Student: How does an antibody grip a surface of small polar loops, where serines, threonines and aspartates surround only a few greasy side chains? The target here is the flagellar hook-length control protein FliK from Bacillaceae, and the starting design is an antibody Fv.
Target sequence: MSCCPEPQIVTVTTCNTFNTDQAAGDTPPGPVLIFSQATGSPSGYVTLTNFNASGDDANVSTDSTGLNIIATANPDNSVTVYVESLQELYVFSSTTGIQVLGQVTVQAIQTSRP
Starting antibody, VH and VL: VH: QVQLVQSGAEVKKPGASVKVSCKASGYTFTYYRMSWVRQAPGQGLEWMGVIDPGGDTKYAQKLQGRVTMTTDTSTSTAYMELRSLRSDDTAVYYCARIDGTNMDVWGQGTTVTVSS VL: DIQMTQSPSSLSASVGDRVTITCRASEDVYKGGSWYQQKPGKAPKLLIYATDKRETGVPSRFSGSGSGTDFTLTISSLQPEDFATYYCQQYLNGPTFGQGTKLEIK

A model of the two together, with the target as the first chain:
């Protein structure tokens, strides 16, 4: 029997659409930031949904260089992965200059503390 | 005609540094990341690191602290500097353009020999 | 680091043979497997990306297959120019290469 309330587990959900890997003005194609956490680095589930209209596979990485890819989905498909430390997520096409369209859903798992 | 042309072969002594250049042509240099890969004589390929158009880098853990990768966008040239050279750094060093997730265009290679 | 283990390390074959080279990743790399060909004194050349997609200009006798942790490169009918060393690679969580498979003339 605890005399103190237990911490509550809460989920913060974000949904970000993407339309990327086409150059726009001075913006080069490549990994594009679609999620940023200002404080903390919670764990959570990341779902990449790559729409049917995309020309190639879409990739999600945790870094701007595209080195740490956590998910890849072909057009008309989705992938969910667990991420231990959510900070930033980037999206890019498997082929530079080939448009990918879709969304990334982040379900960050946090404990609330009164 | 996408092309990566690297600087010439180098012979160095242990403890010295080497800086290899990789000049790009035939494409928009700032649209692509650049990777560096080396190959010791008779051995396989070893990834060294990557640099993006904004200058962000990631290096192989084994080389962290000894390697620096840079670019000069005005000349479309990538550079890789390896410091505190050892005899086991003797290898052919390649630059390779990253197209999405793959290294689709490679330089001709630069032989670096480290001998006492 | 995700390790890529190729099999076999070397292989002797004749022109016209069907050859299979396999690669196993230590972790799930989804469709992130690639194959490269390297001839002596030359830079590697990309053959297959995203597990089964052929790079532009690569002959149709080269094919890739697999998923997750197990990847296969198949050459359906060897030609004299196919004798080289082949490397698998993954680009998830830091690129890593297999140790190579040397394909030699029997």
């Amino acid at each position: 029997m605890s005399c103190c309330p237990e911490p509550q587990i809460v989920t913060v959900t974000t949904c970000n659409t993407f339309n990327t890997d086409q150059a726009a003005g001075d913006t080069p194609p490549g990994p594009v930031l679609i999620f940023s956490q200002a404080t903390g680095s919670p764990s959570g589930y990341v779902t990449l949904t790559n729409f049917n209209a995309s020309g190639d596979d879409a990739n999600v990485s945790t870094d701007s260089t595209g080195l740490n890819i956590i998910a890849t989905a072909n057009p008309d498909n989705s992938v969910t992965v667990y991420v231990e430390s959510l900070q930033e997520l980037y999206v890019f096409s498997s082929t530079t200059g080939i448009q990918v369209l879709g969304q990334v859903t982040v379900q960050a798992i946090q404990t609330s503390r009164p | 005609q996408v092309q990566l042309v690297q600087s010439g072969a180098e012979v160095k002594k242990p403890g010295a540094s080497v800086k290899v250049s990789c000049k790009a042509s035939g494409y928009t240099f700032t649209y692509y990341r650049m990777s560096w890969v080396r190959q010791a004589p008779g051995q396989g390929l070893e990834w060294m690191g990557v640099i993006d158009p904004g200058g962000d880098t990631k290096y192989a853990q084994k080389l962290q602290g000894r390697v620096t990768m840079t670019t000069d966008t005005s000349t479309s040239t990538a550079y890789m500097e390896l410091r505190s050279l050892r005899s086991d750094d003797t290898a052919v060093y390649y630059c390779a353009r990253i197209d999405g997730t793959n290294m689709d265009v490679w330089g001709q290679g630069t032989t670096v020999t480290v001998s006492s | 680091d995700i390790q890529m283990t190729q099999s076999p390390s070397s292989l002797s074959a004749s022109v016209g043979d069907r050859v299979t080279i396999t690669c196993r990743a230590s972790e799930d790399v989804y469709k992130g497997g690639s194959w490269y060909q390297q001839k002596p004194g030359k830079a590697p050349k990309l053959l297959i990306y995203a597990t089964d997609k052929r790079e532009t200009g690569v002959p149709s006798r080269f094919s890739g297959s697999g998923s997750g942790t197990d990847f296969t490169l198949t050459i359906s009918s060897l030609q004299p120019e196919d004798f080289a060393t082949y490397y698998c690679q993954q680009y998830l969580n830091g690129p890593t290469f297999g140790q190579g498979t040397k394909l030699e003339i029997k």

Tutor: The binder needs hydrogen bonds for the loops, positive charge for the acids, and nonpolar side chains for the greasy spots. In the starting model, VH R33 and D99 hydrogen-bond to the target, VL K53 pairs with target D56 and D57, and VH W47 covers target L67. Numbering runs sequentially along each chain. Every structure and binding result we discuss is computed; none has been measured.

Student: The first variant changes VH R33→N in CDR-H1, VH D56→Y in CDR-H2 and VL A50→L in CDR-L2. How does it compare with the start?

Tutor: The variant is predicted to diminish binding, so the start remains the incumbent. R33 lies against target P31 and T65 and hydrogen-bonds to T65's backbone; VH D56 hydrogen-bonds to target S64; A50 only grazes target D57. The model finds no reliable placement for the variant, so no new contacts can be read. Asparagine's shorter, uncharged side chain may not replace arginine, but the three substitutions are not separated.

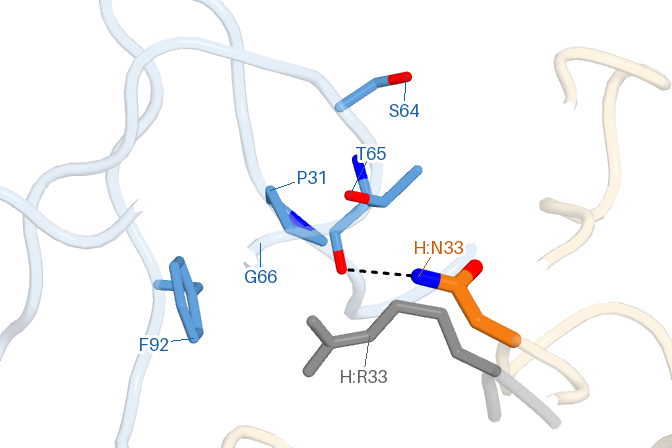
VH R33→N, with the old side chain in gray, the new one in orange, and target residues P31, S64, T65, G66 and F92 in blue. Throughout, dashed lines are the polar contacts of just the one model drawn; the text follows the consensus of the predictions, so the two can differ.

Student: What about VH T101→V alone, in CDR-H3?

Tutor: Predicted affinity increases, and V101 joins the incumbent. T101 touches target F92 and shares a backbone-to-backbone hydrogen bond with target S94. Valine keeps both and adds contact with S94's side of the strand. A likely reason is that a nonpolar side chain suits the neighborhood of F92 better than a hydroxyl. The gain comes even though VH D52 loses its hydrogen bond to target S64.

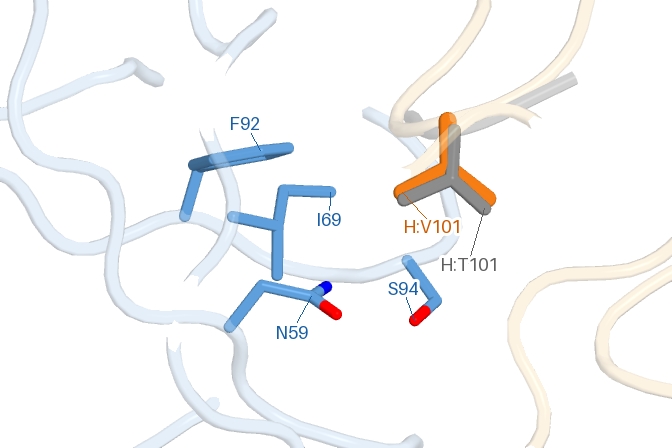
VH T101→V beside target residues N59, I69, F92 and S94.

Student: Next, three neighbors in CDR-H3 change together: VH D99→H, G100→N and V101→L.

Tutor: The modelled interaction gets much weaker, and the incumbent stands. D99 hydrogen-bonds to target T96, including its backbone; G100 uses its own backbone to bond T96; V101 sits on target F92 and S94. None of the replacements has a trustworthy modelled position. Larger side chains may crowd this loop, though the trio cannot say which one matters.

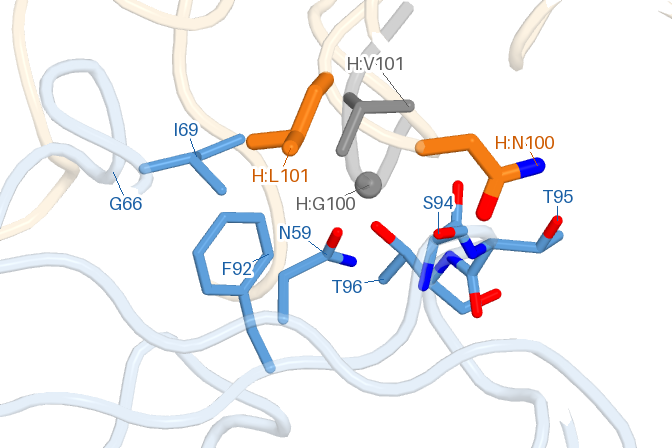
VH V101→L and G100→N, laid onto the earlier design's pose, near target residues N59, G66, I69, F92, S94, T95 and T96.

Student: And VH T30→G and R33→H in CDR-H1, with G100→Y in CDR-H3?

Tutor: This variant is far less likely to bind, by the model, and is not carried forward. T30 makes only a light contact with target P28, whereas R33 bonds to T65's backbone and G100's backbone bonds to T96. Those contacts cannot be traced in the variant. Tyrosine's bulk at 100 is a plausible problem, but R33 changes too.

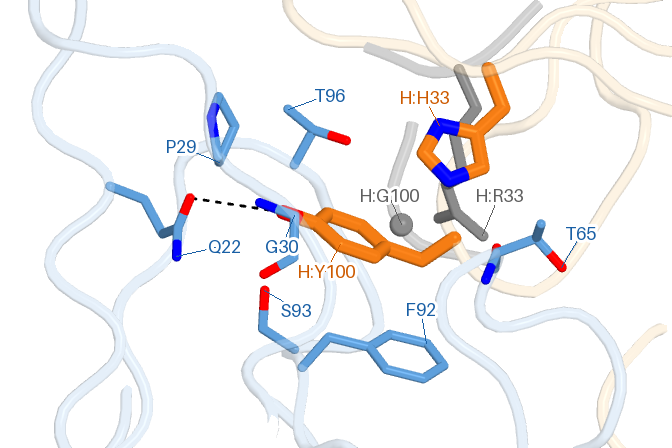
VH G100→Y and R33→H, with target residues Q22, P29, G30, T65, F92, S93 and T96.

Student: Suppose VH D56→L and K58→T in CDR-H2 are combined with G100→Q.

Tutor: The calculation strongly disfavors it, leaving the incumbent unchanged. VH D56 hydrogen-bonds to target S64, while K58 lies on target L67 and bonds to N68. Leucine cannot make D56's side-chain hydrogen bond, which may hurt, but glutamine also replaces the glycine whose backbone bonds to T96. With no dependable pose, the causes stay tangled.

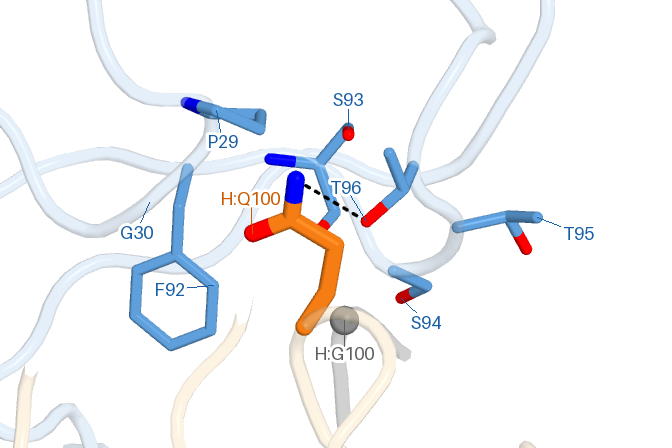
VH G100→Q near target residues P29, G30, F92, S93, S94, T95 and T96.

Student: Can we look at that glycine by itself, with VH G100→E?

Tutor: Binding is predicted to drop sharply, and G100 stays. This is the cleanest test of the position, since nothing else changes. Glycine's backbone bonds to target T96, and the model cannot confidently seat the glutamate version. The likely reason is that a side chain of any real size is poorly tolerated here.

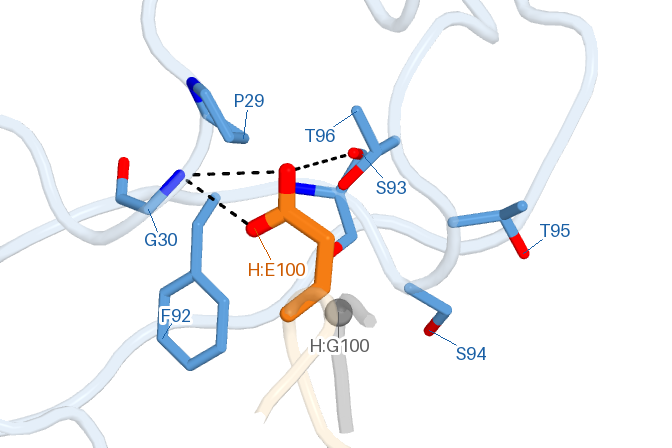
VH G100→E near target residues P29, G30, F92, S93, S94, T95 and T96.

Student: Now VH I98→L in CDR-H3, VL Y49→L in the framework and VL L92→Y in CDR-L3.

Tutor: The modelled interaction gets weaker, so this variant is set aside. Yet Y92 gains contacts: it keeps L92's backbone pairing with target I69, reaches I70 and A71, and hydrogen-bonds to their backbones. VL K31 also pairs with target D57. Against that, Y49's light contacts with target D56 and T95 vanish, and VH K58 loses its bond to N68. These contacts do not explain the result.

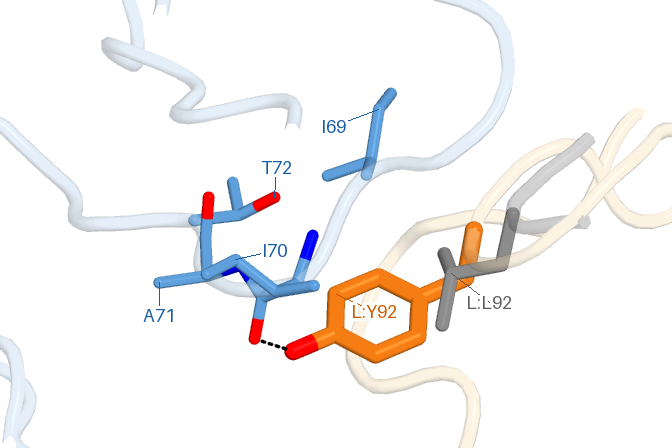
VL L92→Y beside target residues I69, I70, A71 and T72.

Student: How about VH Y31→L and R33→Y in CDR-H1, plus VL A50→E in CDR-L2?

Tutor: Predicted affinity decreases greatly; the incumbent holds. Y31 rests on target A23, P28 and P29, and R33 on P31 and T65, while A50 has no lasting target contact. Leucine lacks the aromatic ring that faces the prolines, a possible cost, but the other two substitutions share the blame. The variant's own pose is unreliable.

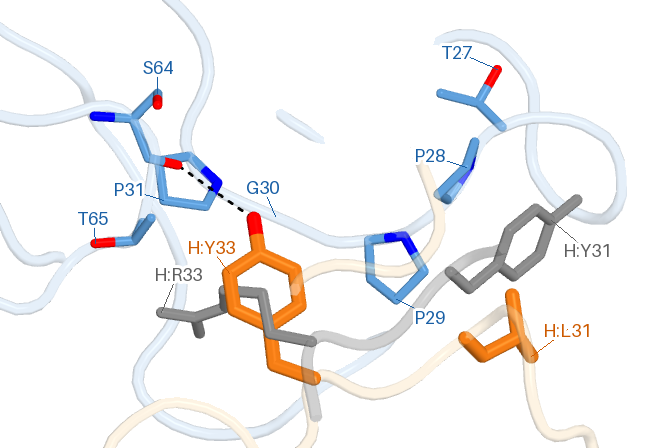
VH Y31→L and R33→Y, with target residues T27, P28, P29, G30, P31, S64 and T65.

Student: Then VH Y32→R in CDR-H1, VL Y49→D in the framework and VL Y91→F in CDR-L3?

Tutor: By the model, this one is much less likely to bind, and none of it is kept. Y32 covers target T96, Y91 covers target I69, and Y49 lightly meets target D56 and T95. An aspartate near D56 could add repulsion between like charges, but that is only one of three changes, and the model offers no firm placement.

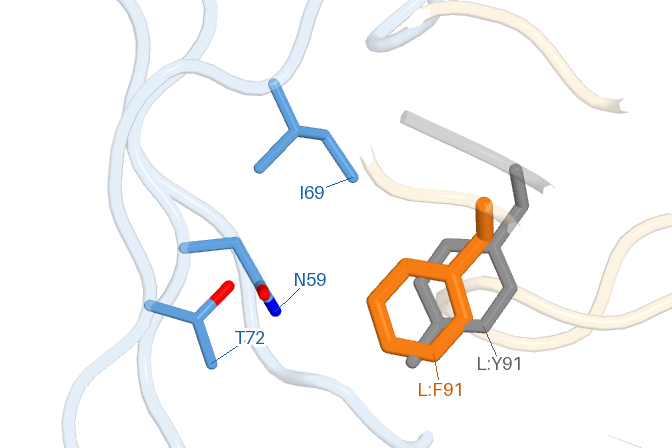
VL Y91→F near target residues N59, I69 and T72.

Student: Consider VH Y31→K, VH G100→A and VL G94→D, the last in CDR-L3.

Tutor: The calculation disfavors it by a wide margin, and the incumbent carries on. Y31 sits against A23, P28 and P29 of the target, G100's backbone bonds to T96, and VL G94 pairs backbone to backbone with L67. Lysine gives up the aromatic surface at 31, which may matter, but both glycines are altered as well.

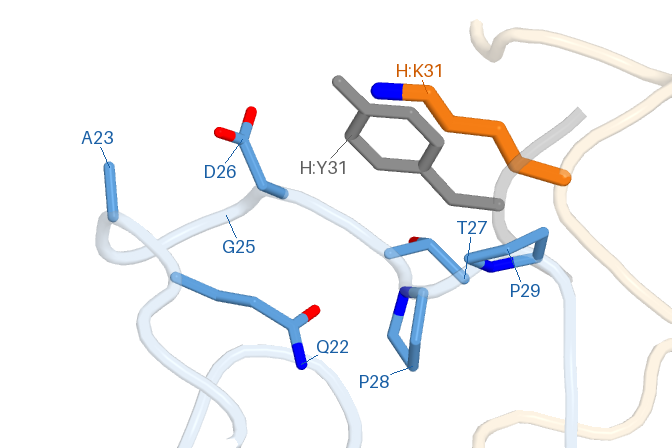
VH Y31→K near target residues Q22, A23, G25, D26, T27, P28 and P29.

Student: What if VH Y32→K and R33→L in CDR-H1 join D52→E in CDR-H2?

Tutor: They are predicted to diminish binding severely, so all three are dropped. Y32 lies on target T96, R33 bonds to T65's backbone, and D52 now only brushes S64 and T65. Leucine cannot supply R33's hydrogen bond, a reasonable suspect, though the combination hides each contribution and yields no clear pose.

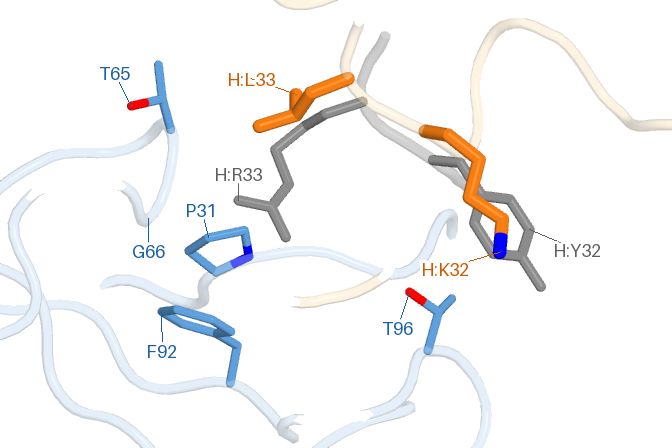
VH R33→L and Y32→K, with target residues P31, T65, G66, F92 and T96.

Student: VH Y31→M and Y32→F in CDR-H1, with V101→S in CDR-H3?

Tutor: The modelled interaction becomes far weaker, and the incumbent is retained. Y31 loses its ring opposite the prolines, Y32 keeps its ring but loses its hydroxyl, and V101 swaps a nonpolar contact with target F92 for a small polar group. Any of these may contribute; the uncertain pose cannot rank them.

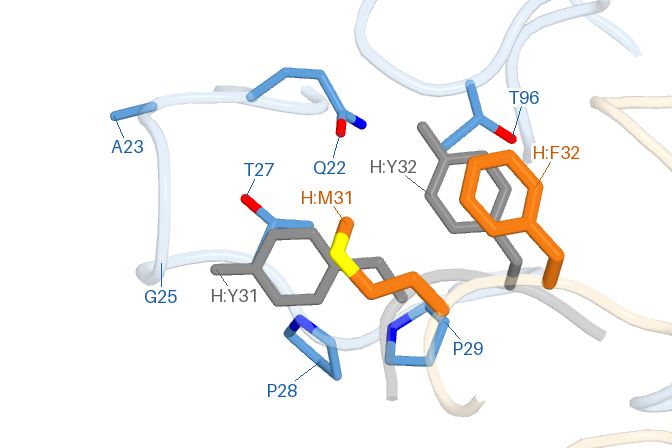
VH Y31→M and Y32→F near target residues Q22, A23, G25, T27, P28, P29 and T96.

Student: Try VL Y30→L alone, in CDR-L1.

Tutor: Predicted binding is essentially unchanged, and Y30 stays in the incumbent. The tyrosine has no stable target contact there; leucine lightly meets target I70. VL K31 also gains a salt bridge with D57 and a hydrogen bond to N74. The contacts alone do not show why these additions bring no predicted benefit.

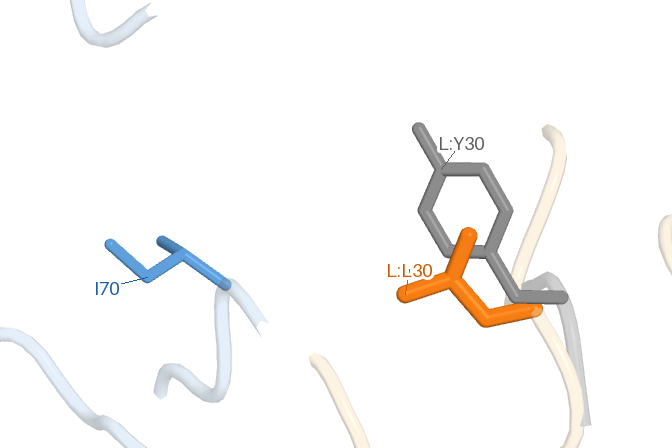
VL Y30→L beside target residue I70.

Student: And VH Y31→A, VH V101→A and VL N93→L together?

Tutor: Predicted affinity falls steeply, so the incumbent is untouched. Y31 covers A23, P28 and P29; V101 covers F92 and S94; VL N93 has only light contact with L67 and N68. Alanine offers much less surface at the two VH positions, a likely cost, but the group does not isolate either, and its pose is not dependable.

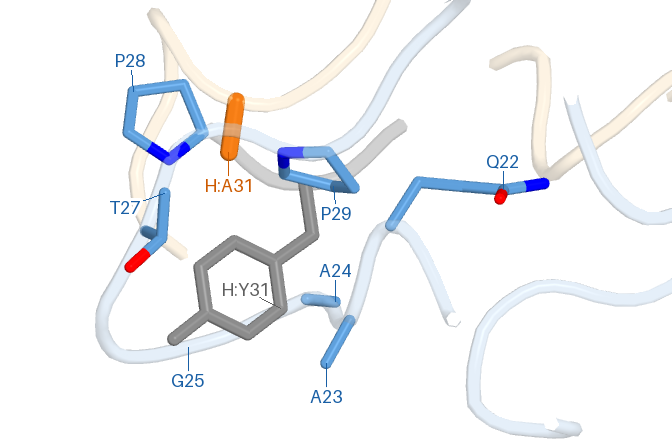
VH Y31→A near target residues Q22, A23, A24, G25, T27, P28 and P29.

Student: Now VH D99→N and N102→R in CDR-H3, with VL L92→S in CDR-L3.

Tutor: This variant is predicted to boost binding, and all three substitutions enter the incumbent. N99 keeps the hydrogen bond to T96's backbone but loses the one to its side chain. R102, where asparagine merely grazed S94, bonds to S94's backbone and to T95. S92 keeps the backbone pairing with I69, and VL K31 bridges to D57. Arginine's longer polar reach may help, but no variant tests it alone.

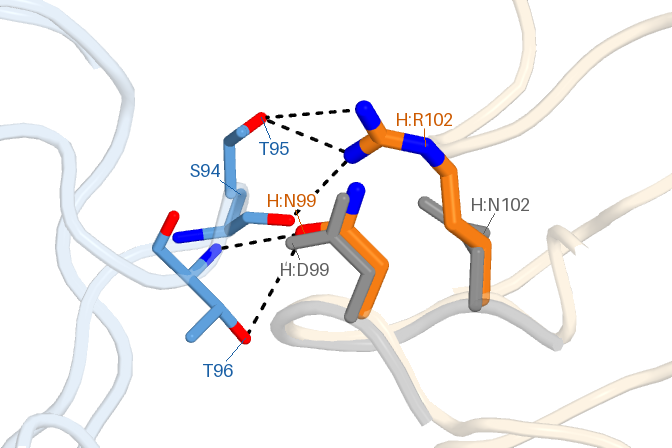
VH D99→N and N102→R near target residues S94, T95 and T96.

Student: On that incumbent, what do VH K58→L in CDR-H2, VL Y30→L in CDR-L1 and VL Y91→M in CDR-L3 do?

Tutor: The calculation favors them, and all three are carried forward. VL L30 now nestles against target I69, I70 and A71, a plausible match of nonpolar surfaces. VH L58 trades K58's firmer contacts with L67 and N68 for light ones, and M91 touches L67 and I69 only lightly. VH I98 gains contact with L67. Credit belongs to the set, not to any one member.

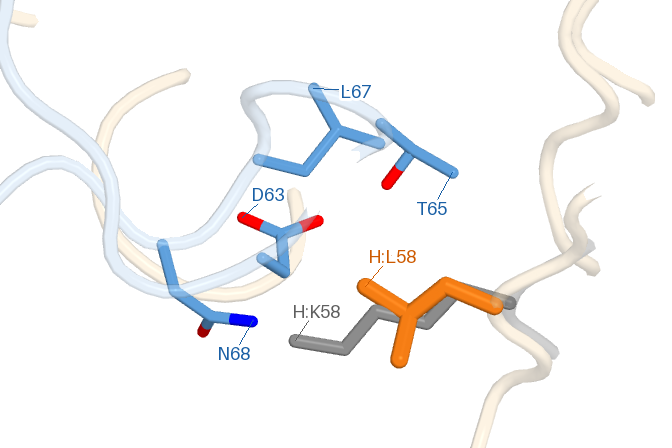
VH K58→L near target residues D63, T65, L67 and N68.

Student: Does VL N93→T, in CDR-L3, change anything?

Tutor: Hardly: the model places it level with the incumbent, so N93 stays. Threonine keeps the light contacts with target L67 and N68 and adds one with I69, while VL S92 gains a hydrogen bond to I69's backbone. Both residues are small and polar, which may be why the swap matters so little.

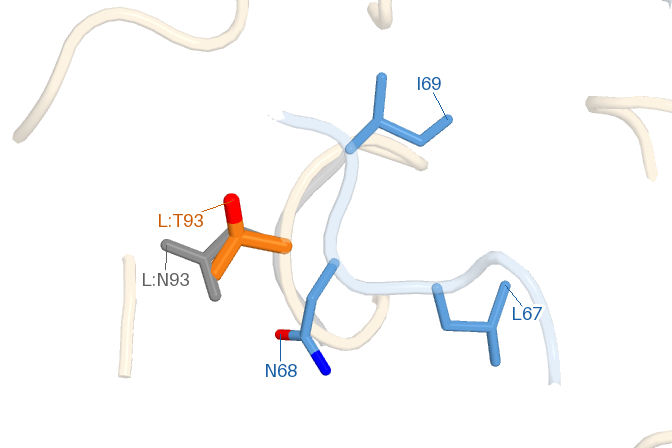
VL N93→T beside target residues L67, N68 and I69.

Student: Which design finishes on top?

Tutor: The incumbent that includes VH L58, VL L30 and VL M91. Its predicted binding is far stronger than the start's, and its modelled interface is confident.
Best design, VH and VL: VH: QVQLVQSGAEVKKPGASVKVSCKASGYTFTYYRMSWVRQAPGQGLEWMGVIDPGGDTLYAQKLQGRVTMTTDTSTSTAYMELRSLRSDDTAVYYCARINGVRMDVWGQGTTVTVSS VL: DIQMTQSPSSLSASVGDRVTITCRASEDVLKGGSWYQQKPGKAPKLLIYATDKRETGVPSRFSGSGSGTDFTLTISSLQPEDFATYYCQQMSNGPTFGQGTKLEIK

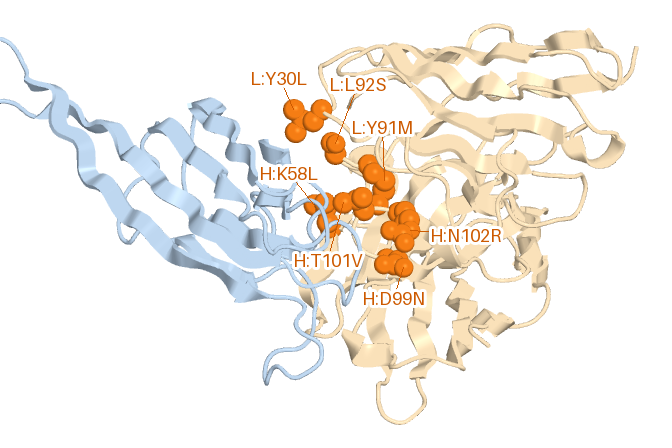
The whole final complex, with the target in pale blue, the binder in pale orange, and side chains that differ from the start as orange spheres.

Student: So what does this target want from a binder?

Tutor: In VH, the predictions favor G100 left bare, so its backbone can meet target T96. Glutamate alone is costly there, and every group containing another replacement also fails. They favor valine at 101 beside F92: it beats threonine directly, while leucine, serine and alanine appear only in losing groups. Keep Y31 against the prolines, Y32 on T96, and R33 bonded to T65's backbone; every group that alters them loses, though none was changed alone. N99 and R102 supply polar contacts to T96, S94 and T95, but their benefit is known only as part of a set.

In VL, positive charge suits target D56 and D57, where K53 and K31 form salt bridges, though neither lysine was varied. Leucine at 30 fits the nonpolar patch of I69, I70 and A71; it was neutral alone and part of a winning set later. Serine at 92 keeps the backbone pairing, whereas tyrosine adds contacts within a losing group. At 93, asparagine and threonine are about equal.

Avoid side chains at VH 100, and be wary of losing the CDR-H1 tyrosines or arginine. Above all, don't equate more contacts with stronger predicted binding.